User: The target is an XRE family transcriptional regulator from the Terrabacteria group.

Target sequence: MVGDVEVDGERLRRLRRERALSQQGLKRIAGVAQSTISELESGKRSAKLRTVRILAEALGVEPKELMKQTRARSSQASRRGTAAEG

Starting nanobody: QVQLVESGGGLVQAGGSLRLSCAASGFTFSEHIMHWYRQAPGKEREWVAAIDGEEGDTHYADSVKGRFTISRDNAKNTVYLQMNSLKPEDTAVYYCNVGFVPSDGSFGLYWGQGTQVTVSS

Backbone model:
């Protein structure tokens, strides 16, 4: 409960694949076990917030990009810019 | 304060080369993964390449593999992107970024202002 977040497994997989990383490749960069990456991508488990932040650091994205959407998020804003942070 | 400043962009003929630089300050540069992204007009920002801080392993998007080389000089706190065999589709603003989790457990993601690369056919 505390510190556990639901990961958007499809988005994690997409971001990893866009970077030409195997699950083993992401493990090397992030230090997260490959089985954990596999389970997160397939939706079989949640993750500690620290794990999400470590993966986000490795992928160069905001942690919220790895989390499942909530109703508080603009669900599909007219253009929902993946506006670069900057 | 974390600052990232890109430079080295410009206009180049297709087939040509450019070397981008990203000067970094305000954090322990050598310990962090550095990324390059790019954004063409009307498109979403696209990840390009990354270099980790400890072993210097490099990673590339399929669209640039074999043509671009990322490197770093930890003495100068600078990451580079050597771009060869440039194509019009490489035209974009190029950004470097860094994310890190400080000891207090928060998260920060920092971007430079970008440098324009224009490749004419």

Reply: All structures and outcomes here come from computational predictions of the binding interface, not from measurements.

User: Numbering each chain sequentially, could I33M with V101P give the nanobody a tighter hold?

Reply: No, the predicted hold is looser. In the starting design, our reference, CDR1's I33 rests against target I29 and A58, and CDR3's V101 against target R53. The mutant cannot be placed reliably. Flexible methionine or backbone-constraining proline could disturb that fit.

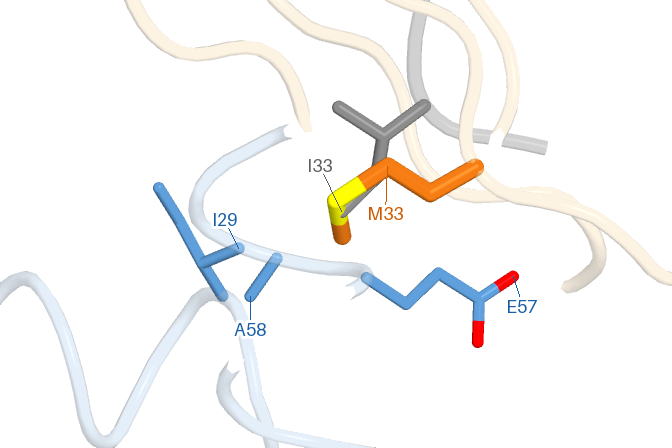
Binder I33M beside target I29, E57 and A58, with the old side chain gray, the new orange and the target blue. These views use one predicted model apiece and draw its polar contacts as dashes; the discussion ignores those that don't recur across predictions.

User: Is S106W likely to gain or lose affinity?

Reply: It is predicted to lose affinity. S106 in CDR3 only grazes target R53, and with tryptophan no dependable pose emerges. A large ring may suit this part of the loop poorly.

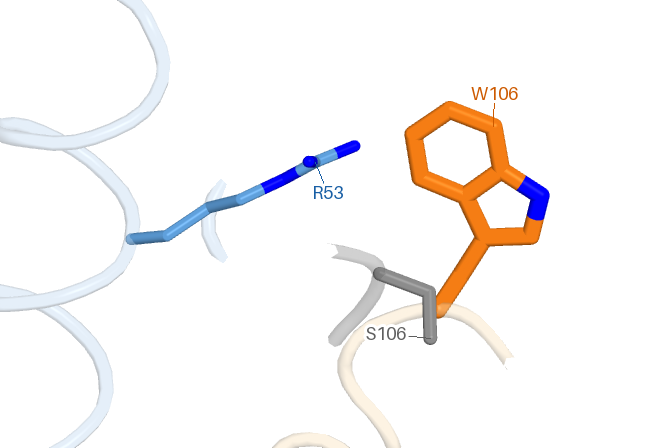
S106W overlaid on the reference pose, near target R53.

User: How does G105Y with S106W look for binding?

Reply: Poor; modelled binding deteriorates. The backbone of CDR3's G105 hydrogen-bonds to target R53 in the reference, while the mutant's placement is uncertain. S106W already hurts alone, so tyrosine's share is unclear.

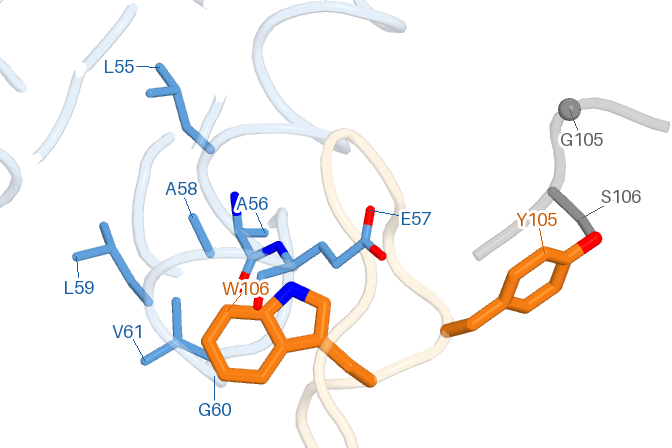
G105Y and S106W overlaid on the reference pose, with target L55 through V61.

User: If the D57L, P102Y mutant were built, would it beat the reference?

Reply: Most likely, yes, according to the prediction. Neither D57 in CDR2 nor P102 in CDR3 has a consistent target contact. Now binder L57 lies against target R28, and Y102 brushes target R50. Leucine can pack along arginine's hydrocarbon stem, which may help, though neither mutation is tested alone. Both enter the reference.

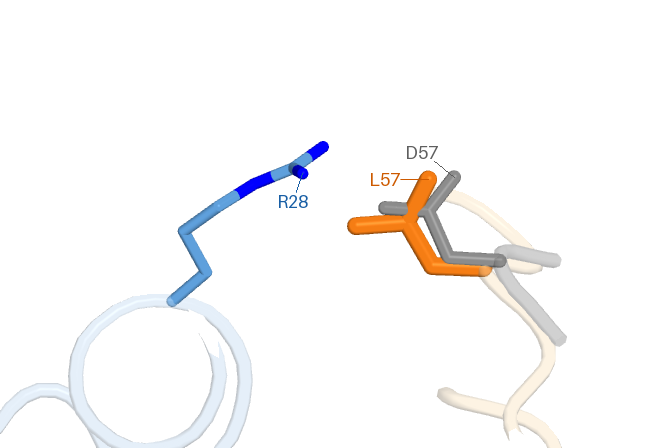
Binder D57L beside target R28.

User: Is F107D with L109R harmful or helpful to the complex?

Reply: Very harmful, by prediction. In CDR3, F107 nestles among target R53, A56, E57 and P63, while L109 covers target V61 and E62. The mutant has no reliable pose, plausibly because charged groups replace two hydrophobic contacts.

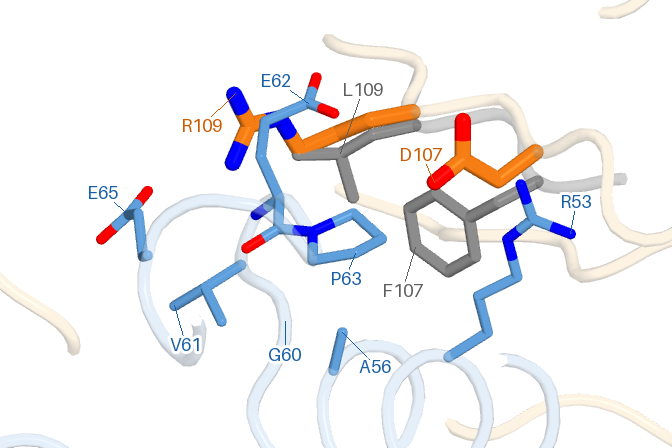
F107D and L109R overlaid on the reference pose, with target R53, A56 and G60 through P63.

User: Does V101K undermine what the reference does well?

Reply: Yes, it severely undermines predicted binding. Binder V101 now sits against target R50, R53 and I54, and lysine leaves the pose unresolved. A positive charge beside two arginines is a likely cause.

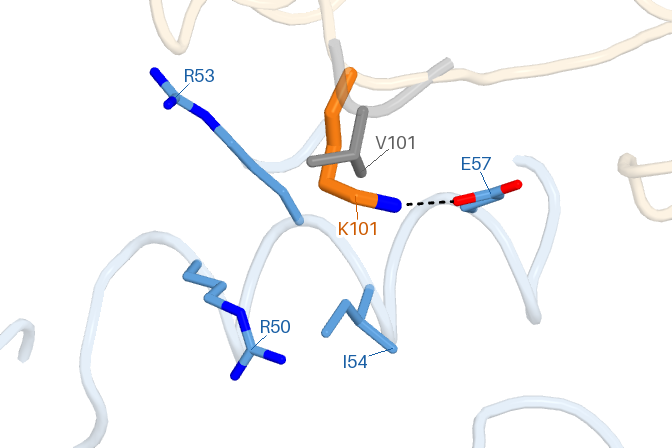
Binder V101K with target R50, R53, I54 and E57.

User: Could N97M with G105S tighten the hold?

Reply: No, the computed hold is much looser, with no trustworthy pose. CDR3's N97 hydrogen-bonds to the backbone of target G60, which methionine's side chain cannot replicate. Serine may also reshape the loop where G105 bonds to target R53, so either could be responsible.

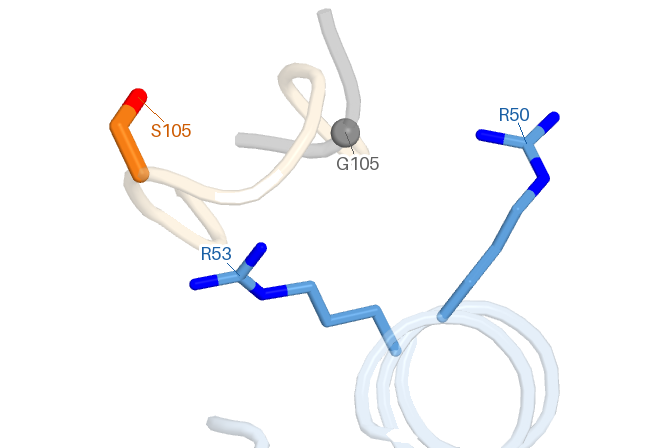
G105S overlaid on the reference pose, near target R50 and R53.

User: Should H35Y gain or lose affinity?

Reply: It is expected to lose a great deal. H35 in CDR1 hydrogen-bonds to the target backbone at E57, A58 and G60 and presses against target L59 and G60. The mutant finds no clear placement; tyrosine is probably too long for this close fit.

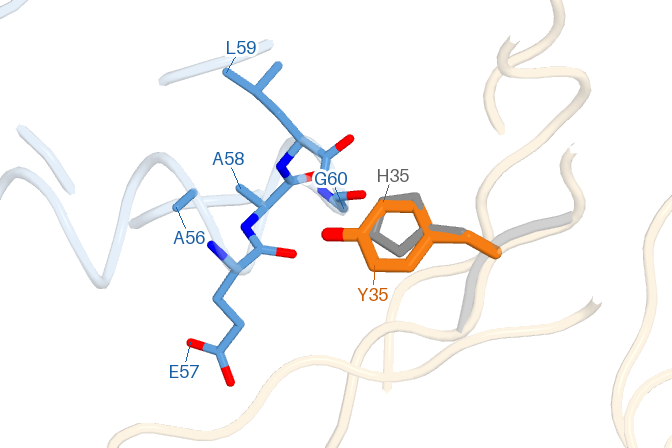
H35Y overlaid on the reference pose, with target A56 through G60.

User: What is the outlook for G105S with L109E?

Reply: Very poor; predicted binding drops sharply. Binder G105's bond to target R53 and L109's packing on target V61 and E62 give way to an uncertain pose. Glutamate could repel E62, though the serine may contribute too.

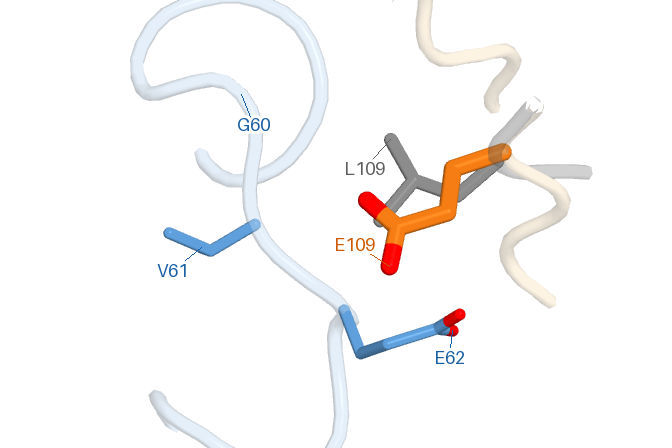
L109E overlaid on the reference pose, beside target G60, V61 and E62.

User: Would a G105N, L109G mutant outperform the reference?

Reply: Probably not; it is predicted to fall far short, and its pose is unreliable. Glycine removes the binder side chain covering target V61 and E62, while asparagine may restrict the backbone that bonds to target R53. Their effects cannot be separated.

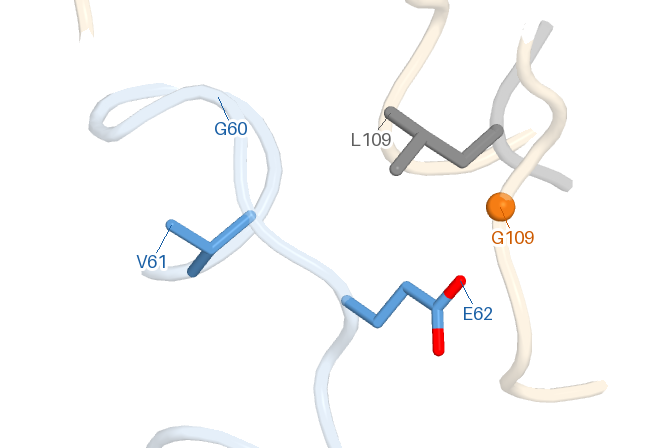
Binder L109G beside target G60, V61 and E62.

User: Does S106Y help or harm the complex?

Reply: It harms it in the model. Binder S106's light touch on target R53 disappears, and tyrosine finds no lasting partner, although binder F107 gains contact with target V61. Together with S106W, this suggests aromatic bulk is unwelcome here.

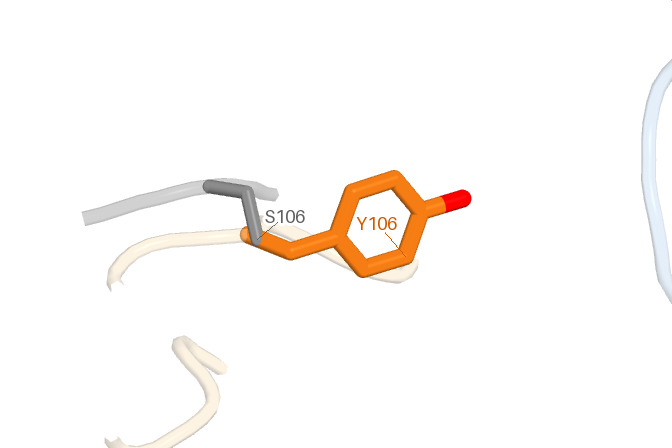
S106Y, with the previous binder overlaid on the new pose and no target residue close enough to draw.

User: Does E55G undercut the reference?

Reply: No, it builds on it, with a large predicted gain. CDR2's E55 only skims target R28, and glycine makes no steady contact, but binder H59 now also meets target R19. The contacts hardly explain so large a gain; perhaps glycine lets CDR2 settle better. E55G joins the reference.

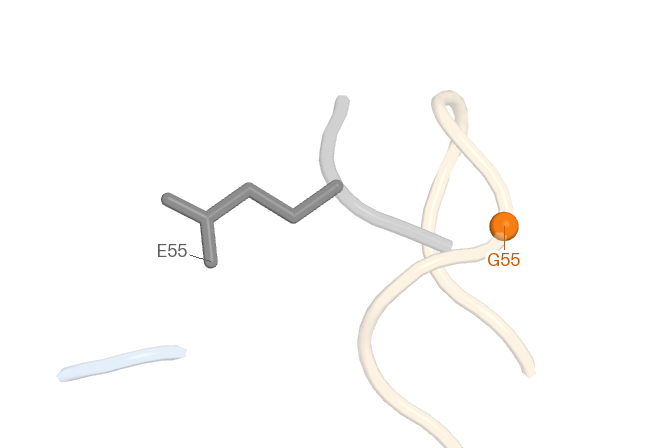
E55G, with the previous binder overlaid on the new pose and no target residue near enough to show.

User: Could F100R with V101I give a firmer grip?

Reply: Yes, the predicted grip is firmer. In CDR3, F100 brushes target E57, whereas R100 has no persistent contact. I101 keeps valine's packing against target R53 and I54, and binder H32 loses a hydrogen bond to target E57. Isoleucine may fill the space better, but the contacts don't show which mutation helps. Both carry forward.

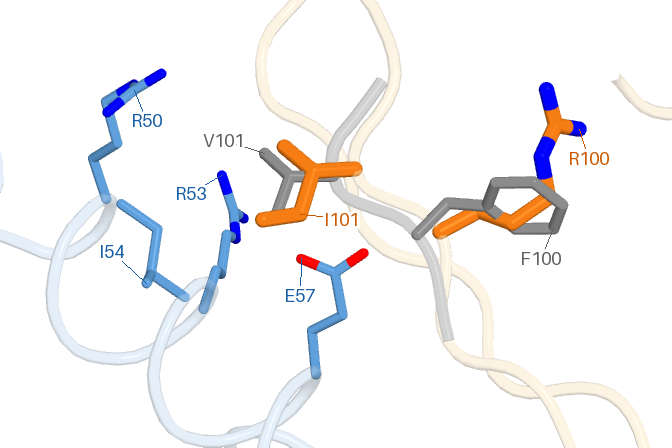
Binder F100R and V101I with target R50, R53, I54 and E57.

User: Is L109R alone likely to raise or lower affinity?

Reply: It lowers predicted affinity greatly. Like leucine, binder R109 lies against target V61 and E62, and it adds a hydrogen bond to the backbone of target G60. Binder I33 also gains contact with target E57, but binder N97 loses its own bond to G60. Arginine may displace a better partner while putting charge where leucine fits well.

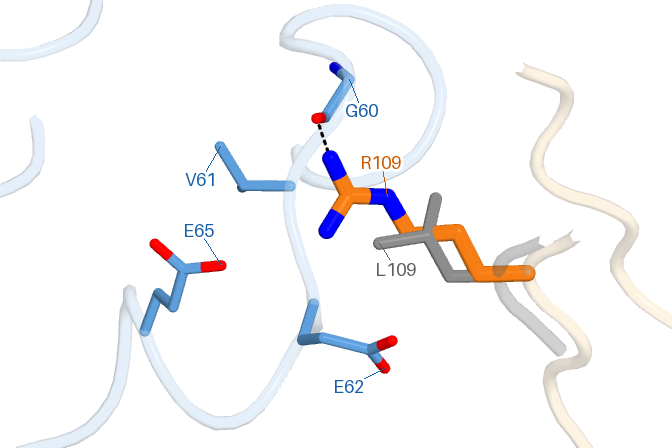
Binder L109R with target G60, V61, E62 and E65.

User: How does G105Q with F107I look?

Reply: Very poor; computed binding falls steeply, with no convincing pose. Isoleucine may not reproduce binder F107's broad contact with target R53, A56, E57 and P63, and glutamine could disturb G105's backbone bond to R53. Neither is isolated.

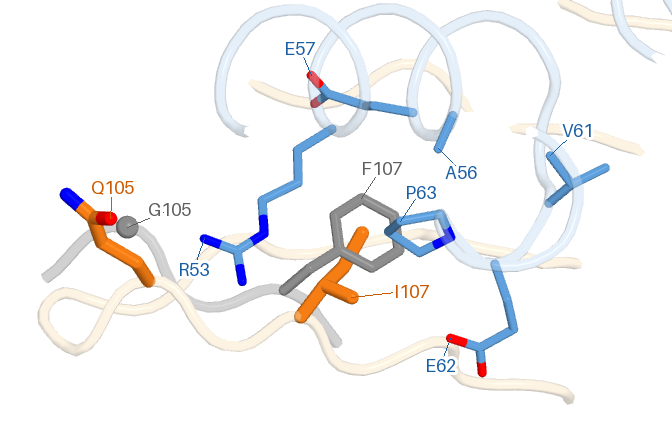
G105Q and F107I overlaid on the reference pose, with target R53, A56, E57 and V61 through P63.

User: If built, would G99K beat the reference?

Reply: Probably not; the prediction puts it far behind. G99 in CDR3 just reaches target E57, and with lysine the pose becomes doubtful. Despite the opposite charge nearby, there may be no room for a long side chain.

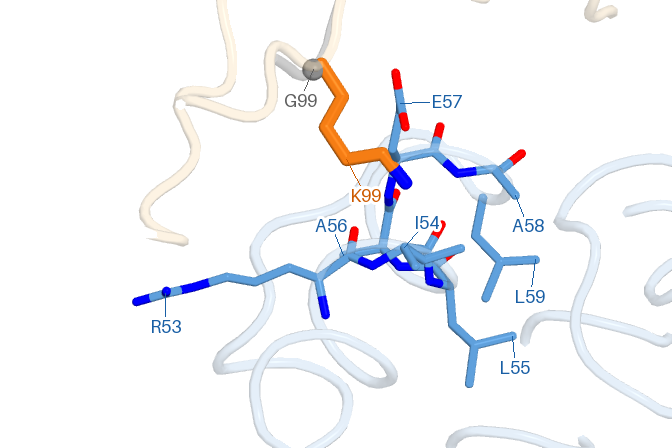
G99K overlaid on the reference pose, with target R53 through L59.

User: Which design comes out best, and what does this target want?

Reply: The best carries E55G, D57L, F100R, V101I and P102Y. It has a confidently modelled interface and is predicted to bind far better than the start.

Final sequence: QVQLVESGGGLVQAGGSLRLSCAASGFTFSEHIMHWYRQAPGKEREWVAAIDGEGGLTHYADSVKGRFTISRDNAKNTVYLQMNSLKPEDTAVYYCNVGRIYSDGSFGLYWGQGTQVTVSS

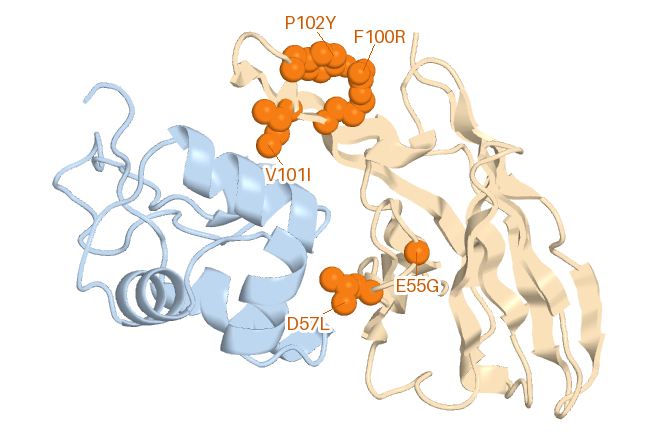
The final complex, with the target pale blue, the binder pale orange and the mutated side chains as orange spheres.

The predictions favor compact polar side chains at binder H35 and N97, bonding to the target backbone around G60. Framework Y37 bonds there too and to target R19, which binder W47 and H59 also contact, though these three go untested.

Around that core they favor hydrophobic packing by the binder: I33 on target A58, L57 on R28, I101 on R53 and I54, aromatic F107 between R53 and P63, and L109 on V61 and E62.

They also favor glycine at binder 55 and 99, and probably at 105, which is only ever mutated alongside another residue. The binder changes to avoid are aromatic bulk at 106, tyrosine at 35, lysine at 99 or 101, and charge at 109, even where an opposite charge on the target lies close by.